# Mutating a helical minibinder against tetracenomycin F2 cyclase

The target was tetracenomycin F2 cyclase: MSRLLVVSRIVPGAQGRVAQIFAESDATELPRLTGVRHRSLYYLHDLCVHLMETVAVDPDAAAEVRDNPLYQQVNERLSAHTSPYLPTWRSPRDAVAGCFYSWDAAELPVPRRIC

The starting binder had 73 residues: QENKEEIKQRVRNKYFQKMIYLTALLAIIQEAEEAERHGHHNHHLRERAEKAEREIEEFEREMEEEIERELAQ

A model of the two together, with the target as the first chain:
């Protein structure tokens, strides 16, 4: 499973509207078609951080999602509320935050209580 | 009436919305890059990443072509 953070600019006060757009989209087949298993959105003023955890899908299938009416509707609805964080944005990669440190705690089995 | 820079920014913003659902392509590329940084060379991962990169390059090309069409009007 991969983790991606997409950084954007959000219109102040639009957080509820953006959340509703994704809540409706996430109730459809779109997360399955795009490999998204987790989505969360964070803001600080007009900064928006979009965290996704994804599984690999066929690159051809992922690219062909762009003809899906559900996807087109989400894009249209988002266009009034979010925009590139960088004015120099030219590529999808320009919006992706780079991970420069990560750490996972080791997990140990917790004994089940036998009563 | 929009000036040239405003036209470019409008088309780029339009395409920015479309990139949100290309995350699967970005994840495939990121996975392959991470494996190579750790010395793990997987031919299957590399082939999938190259295909995903071509799809992203096509997206970028489409955006630039649309900008050119809008500027020509």
């Amino acid at each position: 499973m991969s983790r991606l953070l997409v950084v954007s600019r959000i219109v102040p006060g639009a957080q509820g509207r953006v959340a509703q757009i994704f809540a409706e989209s996430d109730a459809t087949e779109l997360p399955r078609l795009t490999g998204v298993r987790h989505r969360s959105l964070y803001y600080l003023h007009d900064l928006c951080v979009h965290l996704m955890e994804t599984v690999a899908v066929d690159p051809d299938a992922a690219a062909e999602v762009r003809d899906n009416p559900l996807y087109q509707q989400v894009n249209e609805r988002l266009s009034a509320h979010t925009s590139p964080y960088l004015p120099t944005w030219r590529s999808p990669r320009d919006a992706v935050a780079g991970c420069f440190y990560s750490w996972d705690a080791a997990e140990l089995p917790v004994p089940r209580r036998i009563c | 009436q929009e000036n040239k820079e405003e036209i470019k920014q409008r088309v780029r913003n339009k395409y920015f919305q479309k990139m949100i659902y290309l995350t699967a392509l970005l994840a495939i590329i990121q996975e392959a890059e991470e494996a190579e940084r750790h010395g793990h060379h997987n031919h299957h991962l590399r082939e999938r990443a190259e295909k995903a990169e071509r799809e992203i390059e096509e997206f970028e090309r489409e955006m630039e072509e649309e900008i050119e069409r809008e500027l020509a009007q």

The target site had a hydrophobic floor of strand residues, including Leu4, Val6 and Met52. Around it lay a mostly helical stretch carrying Pro59, Arg66 and Tyr71, and a segment running from Trp89 to Arg93. All structures and binding effects here were predicted by computer, not measured at the bench.

Mutated residues below belong to the binder, and their contact partners to the target. Mutations through position 30 were in the binder's first helix, and the rest in its second.

## Leucine in place of Tyr21, threonine in place of Glu60

Tyr21 hydrogen-bonded to target Ser25 and lay against Tyr71 and Val74, while Glu60 hydrogen-bonded to Ser91. This variant was predicted to bind less avidly than the starting design. Both hydrogen bonds disappeared, and either loss could have mattered.

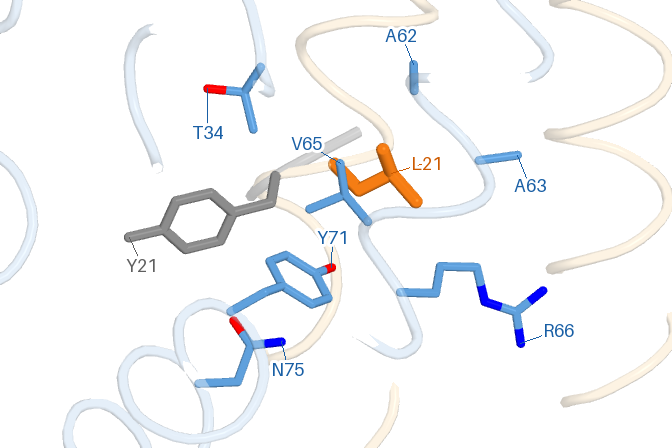
Leucine (orange) in place of Tyr21 (gray), with target residues including Arg66 and Tyr71 in blue. These views use one predicted model apiece and draw its polar contacts as dashes; some don't hold up in repeat predictions, and the text doesn't count them.

## Arginine in place of Glu60

Here the partner of target Ser91 changed alone. Predicted affinity decreased. Arginine lost the hydrogen bond and put a positive charge near target Arg90, probably an unfavorable pairing.

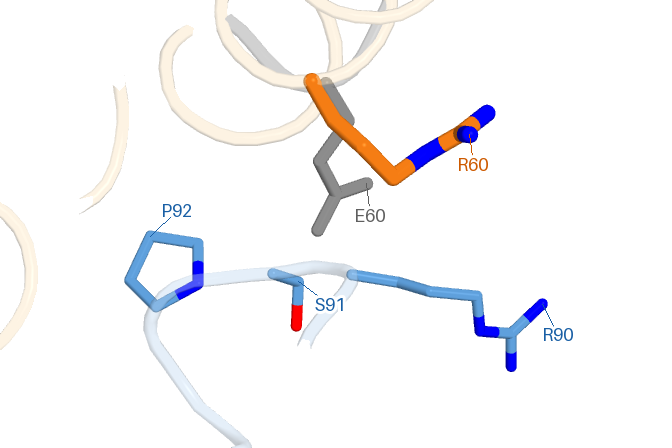
Arginine in place of Glu60, by target Arg90 and Ser91.

## Leucine in place of Arg12, methionine in place of Lys18

Arg12 touched target Trp89 and the like-charged Arg90, and Lys18's backbone hydrogen-bonded to Tyr71. With both applied, modelled binding was about maintained. Leucine kept the packing without the repulsion, and methionine reached Arg66, but the starting design remained the current lead.

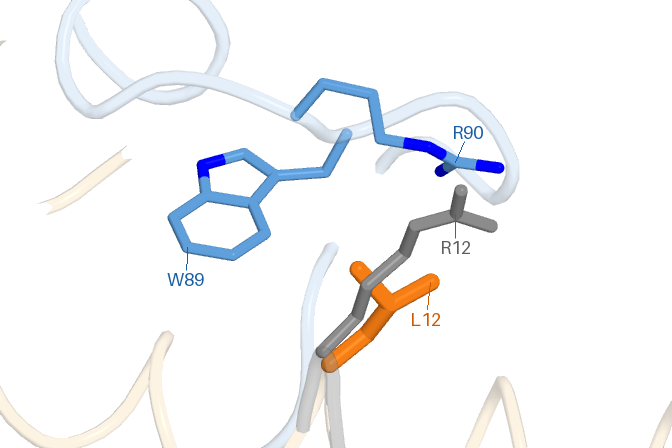
Leucine in place of Arg12, by target Trp89 and Arg90.

## Aspartate in place of Gln30, methionine in place of Glu60

Gln30 hydrogen-bonded to the target's Arg3 backbone, and Glu60 to Ser91. Versus the current lead, this was computed to be about as good a binder, and it was not kept. Aspartate bonded to Ser2 and methionine lay along Arg90 to Pro92, perhaps offsetting the losses.

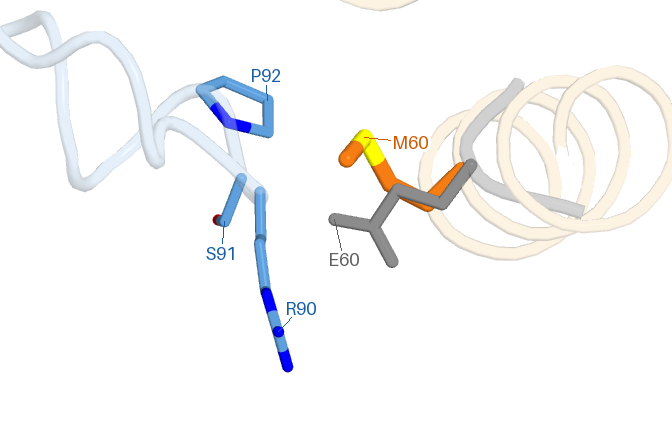
Methionine in place of Glu60, by target Arg90, Ser91 and Pro92.

## Glutamate in place of Lys18

Lys18 had offered only its backbone bond to target Tyr71. The mutant was predicted to bind more readily and became the current lead. Glutamate added a salt bridge to Arg66 and another hydrogen bond to Tyr71. Removing a positive charge near arginine may have helped, though neighboring contacts shifted too.

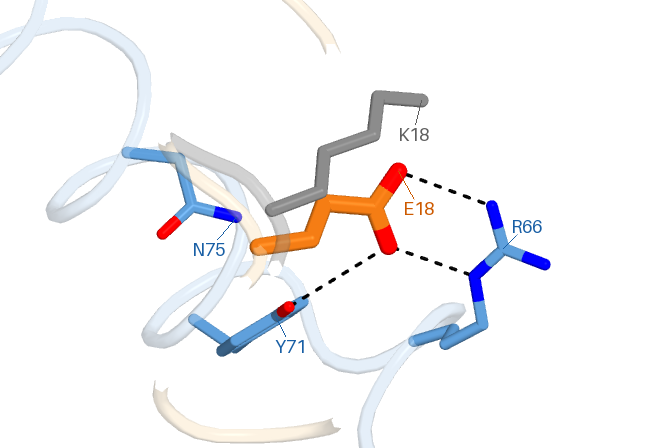
Glutamate in place of Lys18, by target Arg66 and Tyr71.

## Phenylalanine in place of Leu25

Leu25 only grazed target Ala62. The variant was expected to bind about as avidly as the current lead and was set aside. The ring covered Pro59, Ala62 and Ala63, apparently to little benefit.

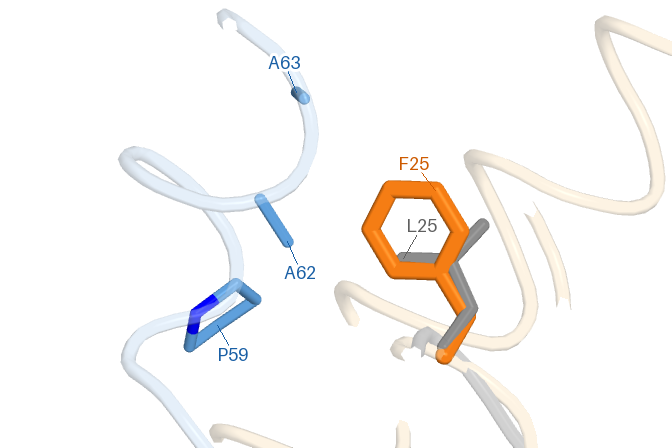
Phenylalanine in place of Leu25, by target Pro59, Ala62 and Ala63.

## Tryptophan in place of Ile20, phenylalanine in place of Leu25, methionine in place of Arg48

Ile20 touched target Thr34 and Tyr71, Leu25 grazed Ala62, and Arg48 met Pro59 and the Val57 backbone. Computed affinity increased, and all three mutations were carried forward. Tryptophan reached Val6, His50 and Met52, phenylalanine covered the same patch as before, and methionine retained Pro59. Better filling of the floor was a plausible cause, but tryptophan was not tested alone.

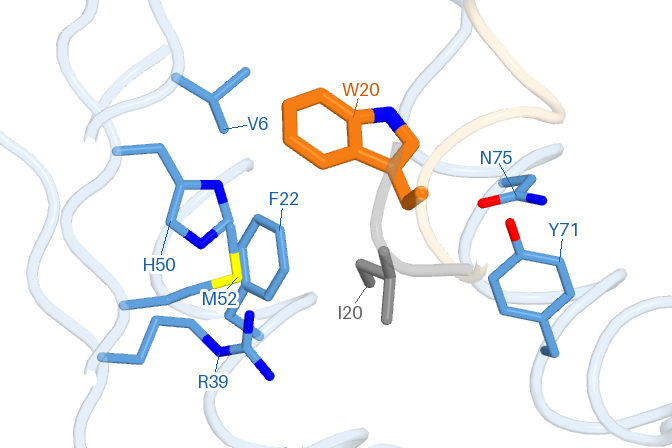
Tryptophan in place of Ile20, by target Val6, His50, Met52 and Tyr71.

## Histidine in place of Tyr15, valine in place of Ile28, arginine in place of Glu60

Tyr15 rested on target Trp89, Ile28 on Ala56 and Pro59, and Glu60 on Ser91. With these applied, predicted binding was reduced. Histidine scarcely reached Trp89, valine lost Pro59, and arginine lost the Ser91 bond. Arginine had already been unfavorable alone, so the others' share was unclear.

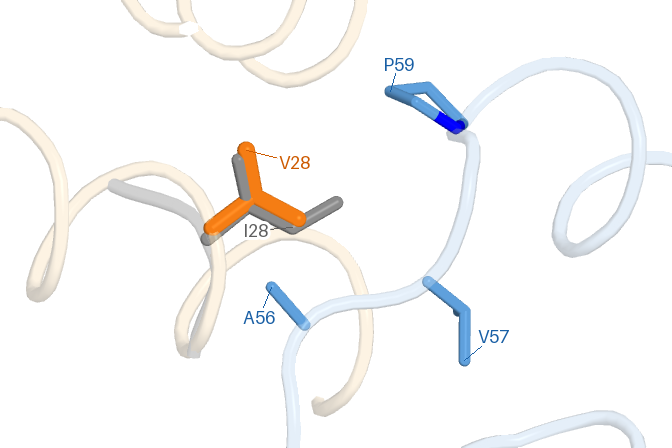
Valine in place of Ile28, by target Ala56 and Pro59.

## Alanine in place of Arg12, methionine in place of Thr23

Arg12 sat against target Arg90, and Thr23 touched only Met52. Versus the current lead, this was the stronger predicted binder, and it took over. Methionine spanned Leu4, Val6, Met52 and Pro92, while alanine fitted against Trp89 and Arg90. Added hydrophobic burial, relief of charge repulsion or both may have been responsible.

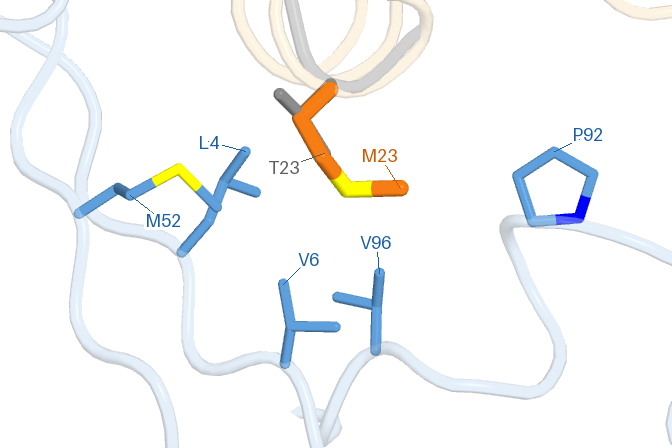
Methionine in place of Thr23, by target Leu4, Val6, Met52 and Pro92.

## Valine in place of Gln17, isoleucine in place of Met48, glutamine in place of Glu62

Gln17 hydrogen-bonded with target Asn75 and Thr82, Met48 touched Pro59, and Glu62 formed a salt bridge with Arg66. The variant was modelled as binding less readily. Isoleucine kept its contact, so the likelier causes were valine's loss of both bonds and the salt bridge giving way to a hydrogen bond.

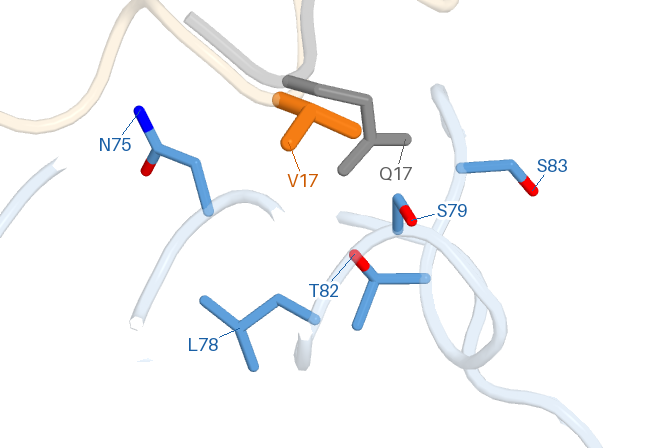
Valine in place of Gln17, by target Asn75, Ser79 and Thr82.

## Tyrosine in place of Trp20, glutamine in place of Met23, leucine in place of Phe25

Trp20 and Met23 shared the target's floor around Val6, and Phe25 covered the Pro59 patch. This variant was expected to bind far less avidly than the current lead. Tyrosine turned toward Phe22 and Arg39, glutamine kept only Met52, and leucine only Pro59. Giving up much of the hydrophobic floor probably explained the large drop.

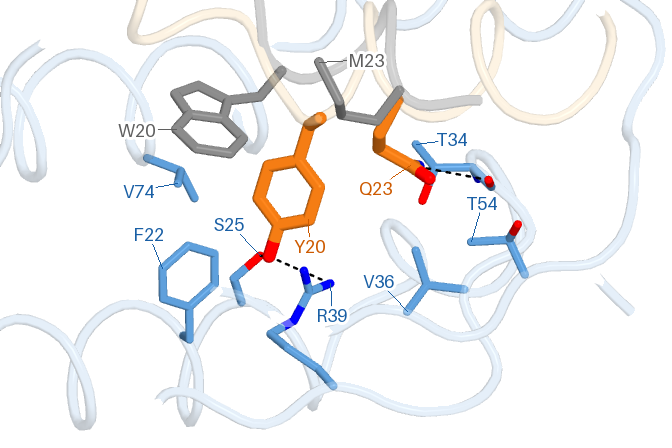
Tyrosine in place of Trp20 and glutamine in place of Met23, with target Phe22, Arg39 and Val74.

## Phenylalanine in place of Tyr15 and Leu22, glutamate in place of Ala27

Tyr15 touched target Trp89, Leu22 touched Pro92, and Ala27's backbone bonded to Ser2. Predicted affinity decreased sharply. Both phenylalanines kept those partners, while glutamate pressed against Thr54, Val55 and Ala56, and binder Gln30 lost its Arg3 bond. A bulky charge in a small space was one possible cause.

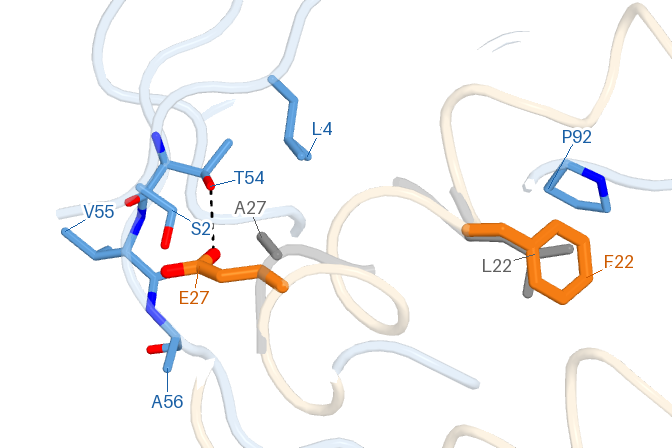
Glutamate in place of Ala27 and phenylalanine in place of Leu22, with target Thr54, Ala56 and Pro92.

## Leucine in place of Phe25

Phe25 lay across target Pro59, Ala62 and Ala63. With leucine restored, computed binding was essentially maintained, and the current lead stood. Only the Pro59 contact survived, suggesting that the earlier large drop involving this mutation came from position 20, 23 or both.

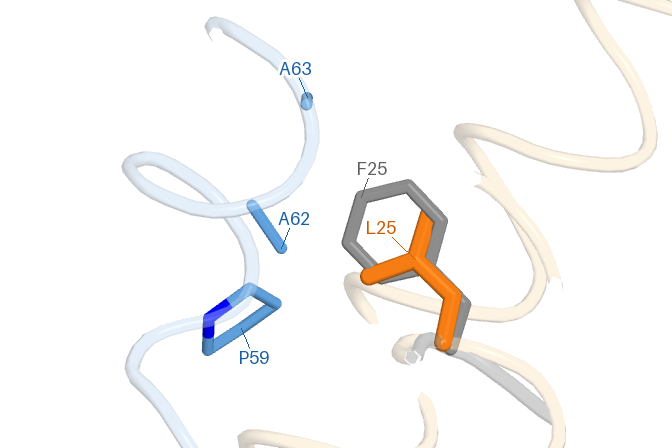
Leucine in place of Phe25, by target Pro59, Ala62 and Ala63.

## Threonine in place of Ala27

Ala27 met target Ser2 through its backbone. Versus the current lead, the variant was a comparable binder in the predictions and was not adopted. Threonine hydrogen-bonded to Thr54 and touched Val55, so a small neutral group apparently fitted.

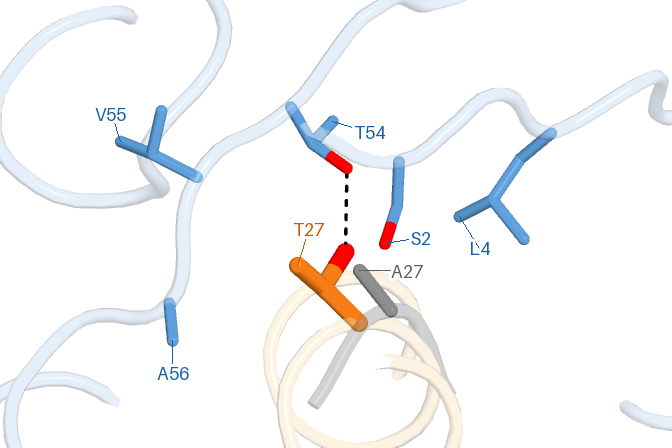
Threonine in place of Ala27, by target Thr54 and Val55.

## Leucine in place of Glu18, aspartate in place of Phe25

Glu18 paired with target Arg66, and Phe25 covered the Pro59 patch. The binder was predicted to bind much as before, leaving the current lead unchanged. The salt bridge and most of that packing vanished, so neither seemed essential. New bonds from binder Tyr21 to target Arg66 and binder Lys51 to target Asp58 may have compensated.

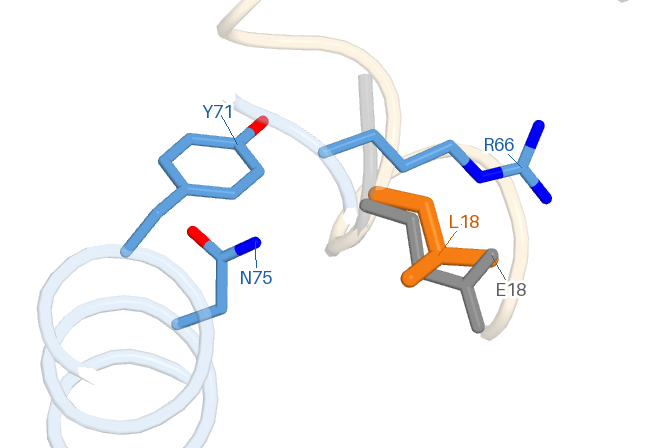
Leucine in place of Glu18, by target Arg66 and Tyr71.

## Lysine in place of Gln30

Gln30 hydrogen-bonded to the target's Arg3 backbone. The variant was expected to bind about as avidly as the current lead and was not kept. Lysine made the same bond, presumably an even exchange.

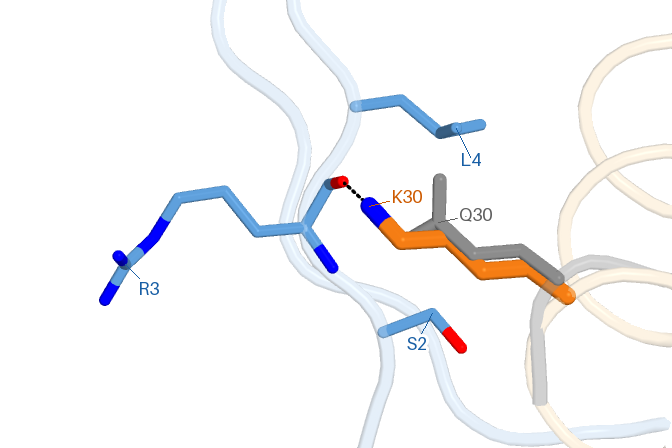
Lysine in place of Gln30, by target Ser2 and Arg3.

## Tryptophan in place of Gln30, tyrosine in place of Lys51

Gln30 held the target's Arg3 backbone, while Lys51 touched Pro59 and formed a salt bridge with Asp60. Modelled affinity decreased. Tryptophan made little contact, and tyrosine replaced the bridge with a hydrogen bond. Either change could have been costly.

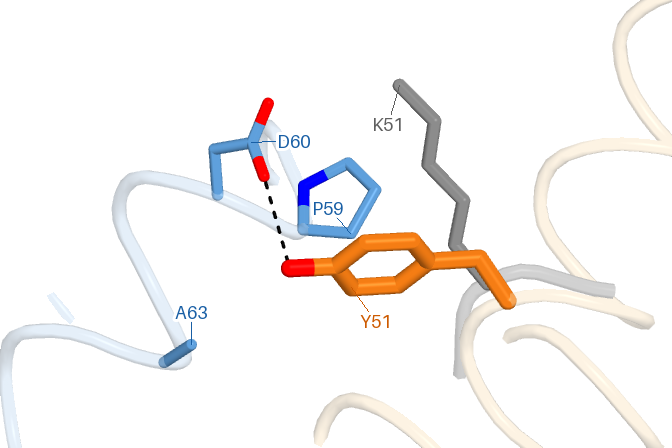
Tyrosine in place of Lys51, by target Pro59 and Asp60.

## Serine in place of Tyr21

Tyr21 nestled among target Ala63, Val65, Arg66 and Tyr71. With serine there, predicted binding was reduced. It reached only Arg66 and Tyr71 and was probably too small to fill the ring's space.

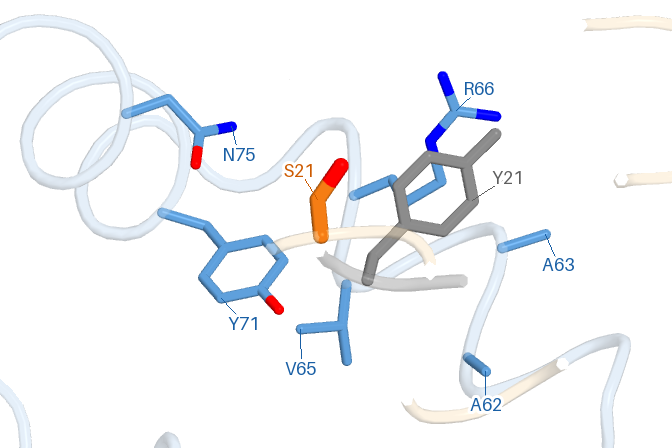
Serine in place of Tyr21, by target Val65, Arg66 and Tyr71.

## Lysine in place of Gln9, serine in place of Met19, tyrosine in place of Phe25

Gln9 brushed target Pro87, Met19 touched Trp89 and Pro92, and Phe25 covered the Pro59 patch. The binder was computed to bind about as before, and the mutations were dropped. Lysine found no steady partner and serine lost Pro92, perhaps balanced by tyrosine's hydrogen bonds to the Pro59 and Ala63 backbones.

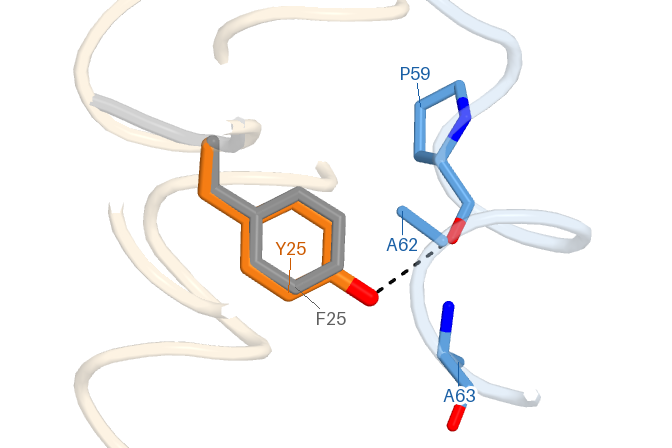
Tyrosine in place of Phe25, by target Pro59, Ala62 and Ala63.

## The final design and what this target wanted

The best design carried Ala12, Glu18, Trp20, Met23, Phe25 and Met48, and was predicted to bind far better than the start, with a confidently modelled interface.

Its sequence was: QENKEEIKQRVANKYFQEMWYLMAFLAIIQEAEEAERHGHHNHHLREMAEKAEREIEEFEREMEEEIERELAQ

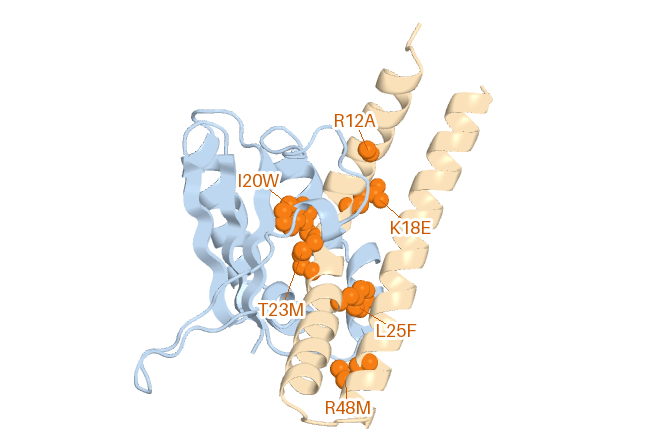
The final complex, with the target pale blue, the binder pale orange and the changed side chains as orange spheres.

The predictions favored large hydrophobic side chains in the middle of the first helix: binder Trp20 and Met23 on the target's floor, and Tyr21 against target Val65 and Tyr71. Around that core they favored keeping polar pairs, most clearly binder Glu60 with target Ser91, although methionine was tolerated there in one combination. Binder Gln17, Lys51 and Glu62, facing target Thr82, Asp60 and Arg66 respectively, also looked worth keeping, but only on evidence from combined mutations.

Glutamate was favored over lysine at binder position 18, though its salt bridge later appeared dispensable. Position 25 accepted varied chemistry, position 27 small neutral residues, and position 30 several hydrogen-bonding ones. The predictions argued against arginine at 60 and against shrinking Tyr21. With less certainty about individual blame, they also disfavored tyrosine at 20, glutamine at 23 and glutamate at 27.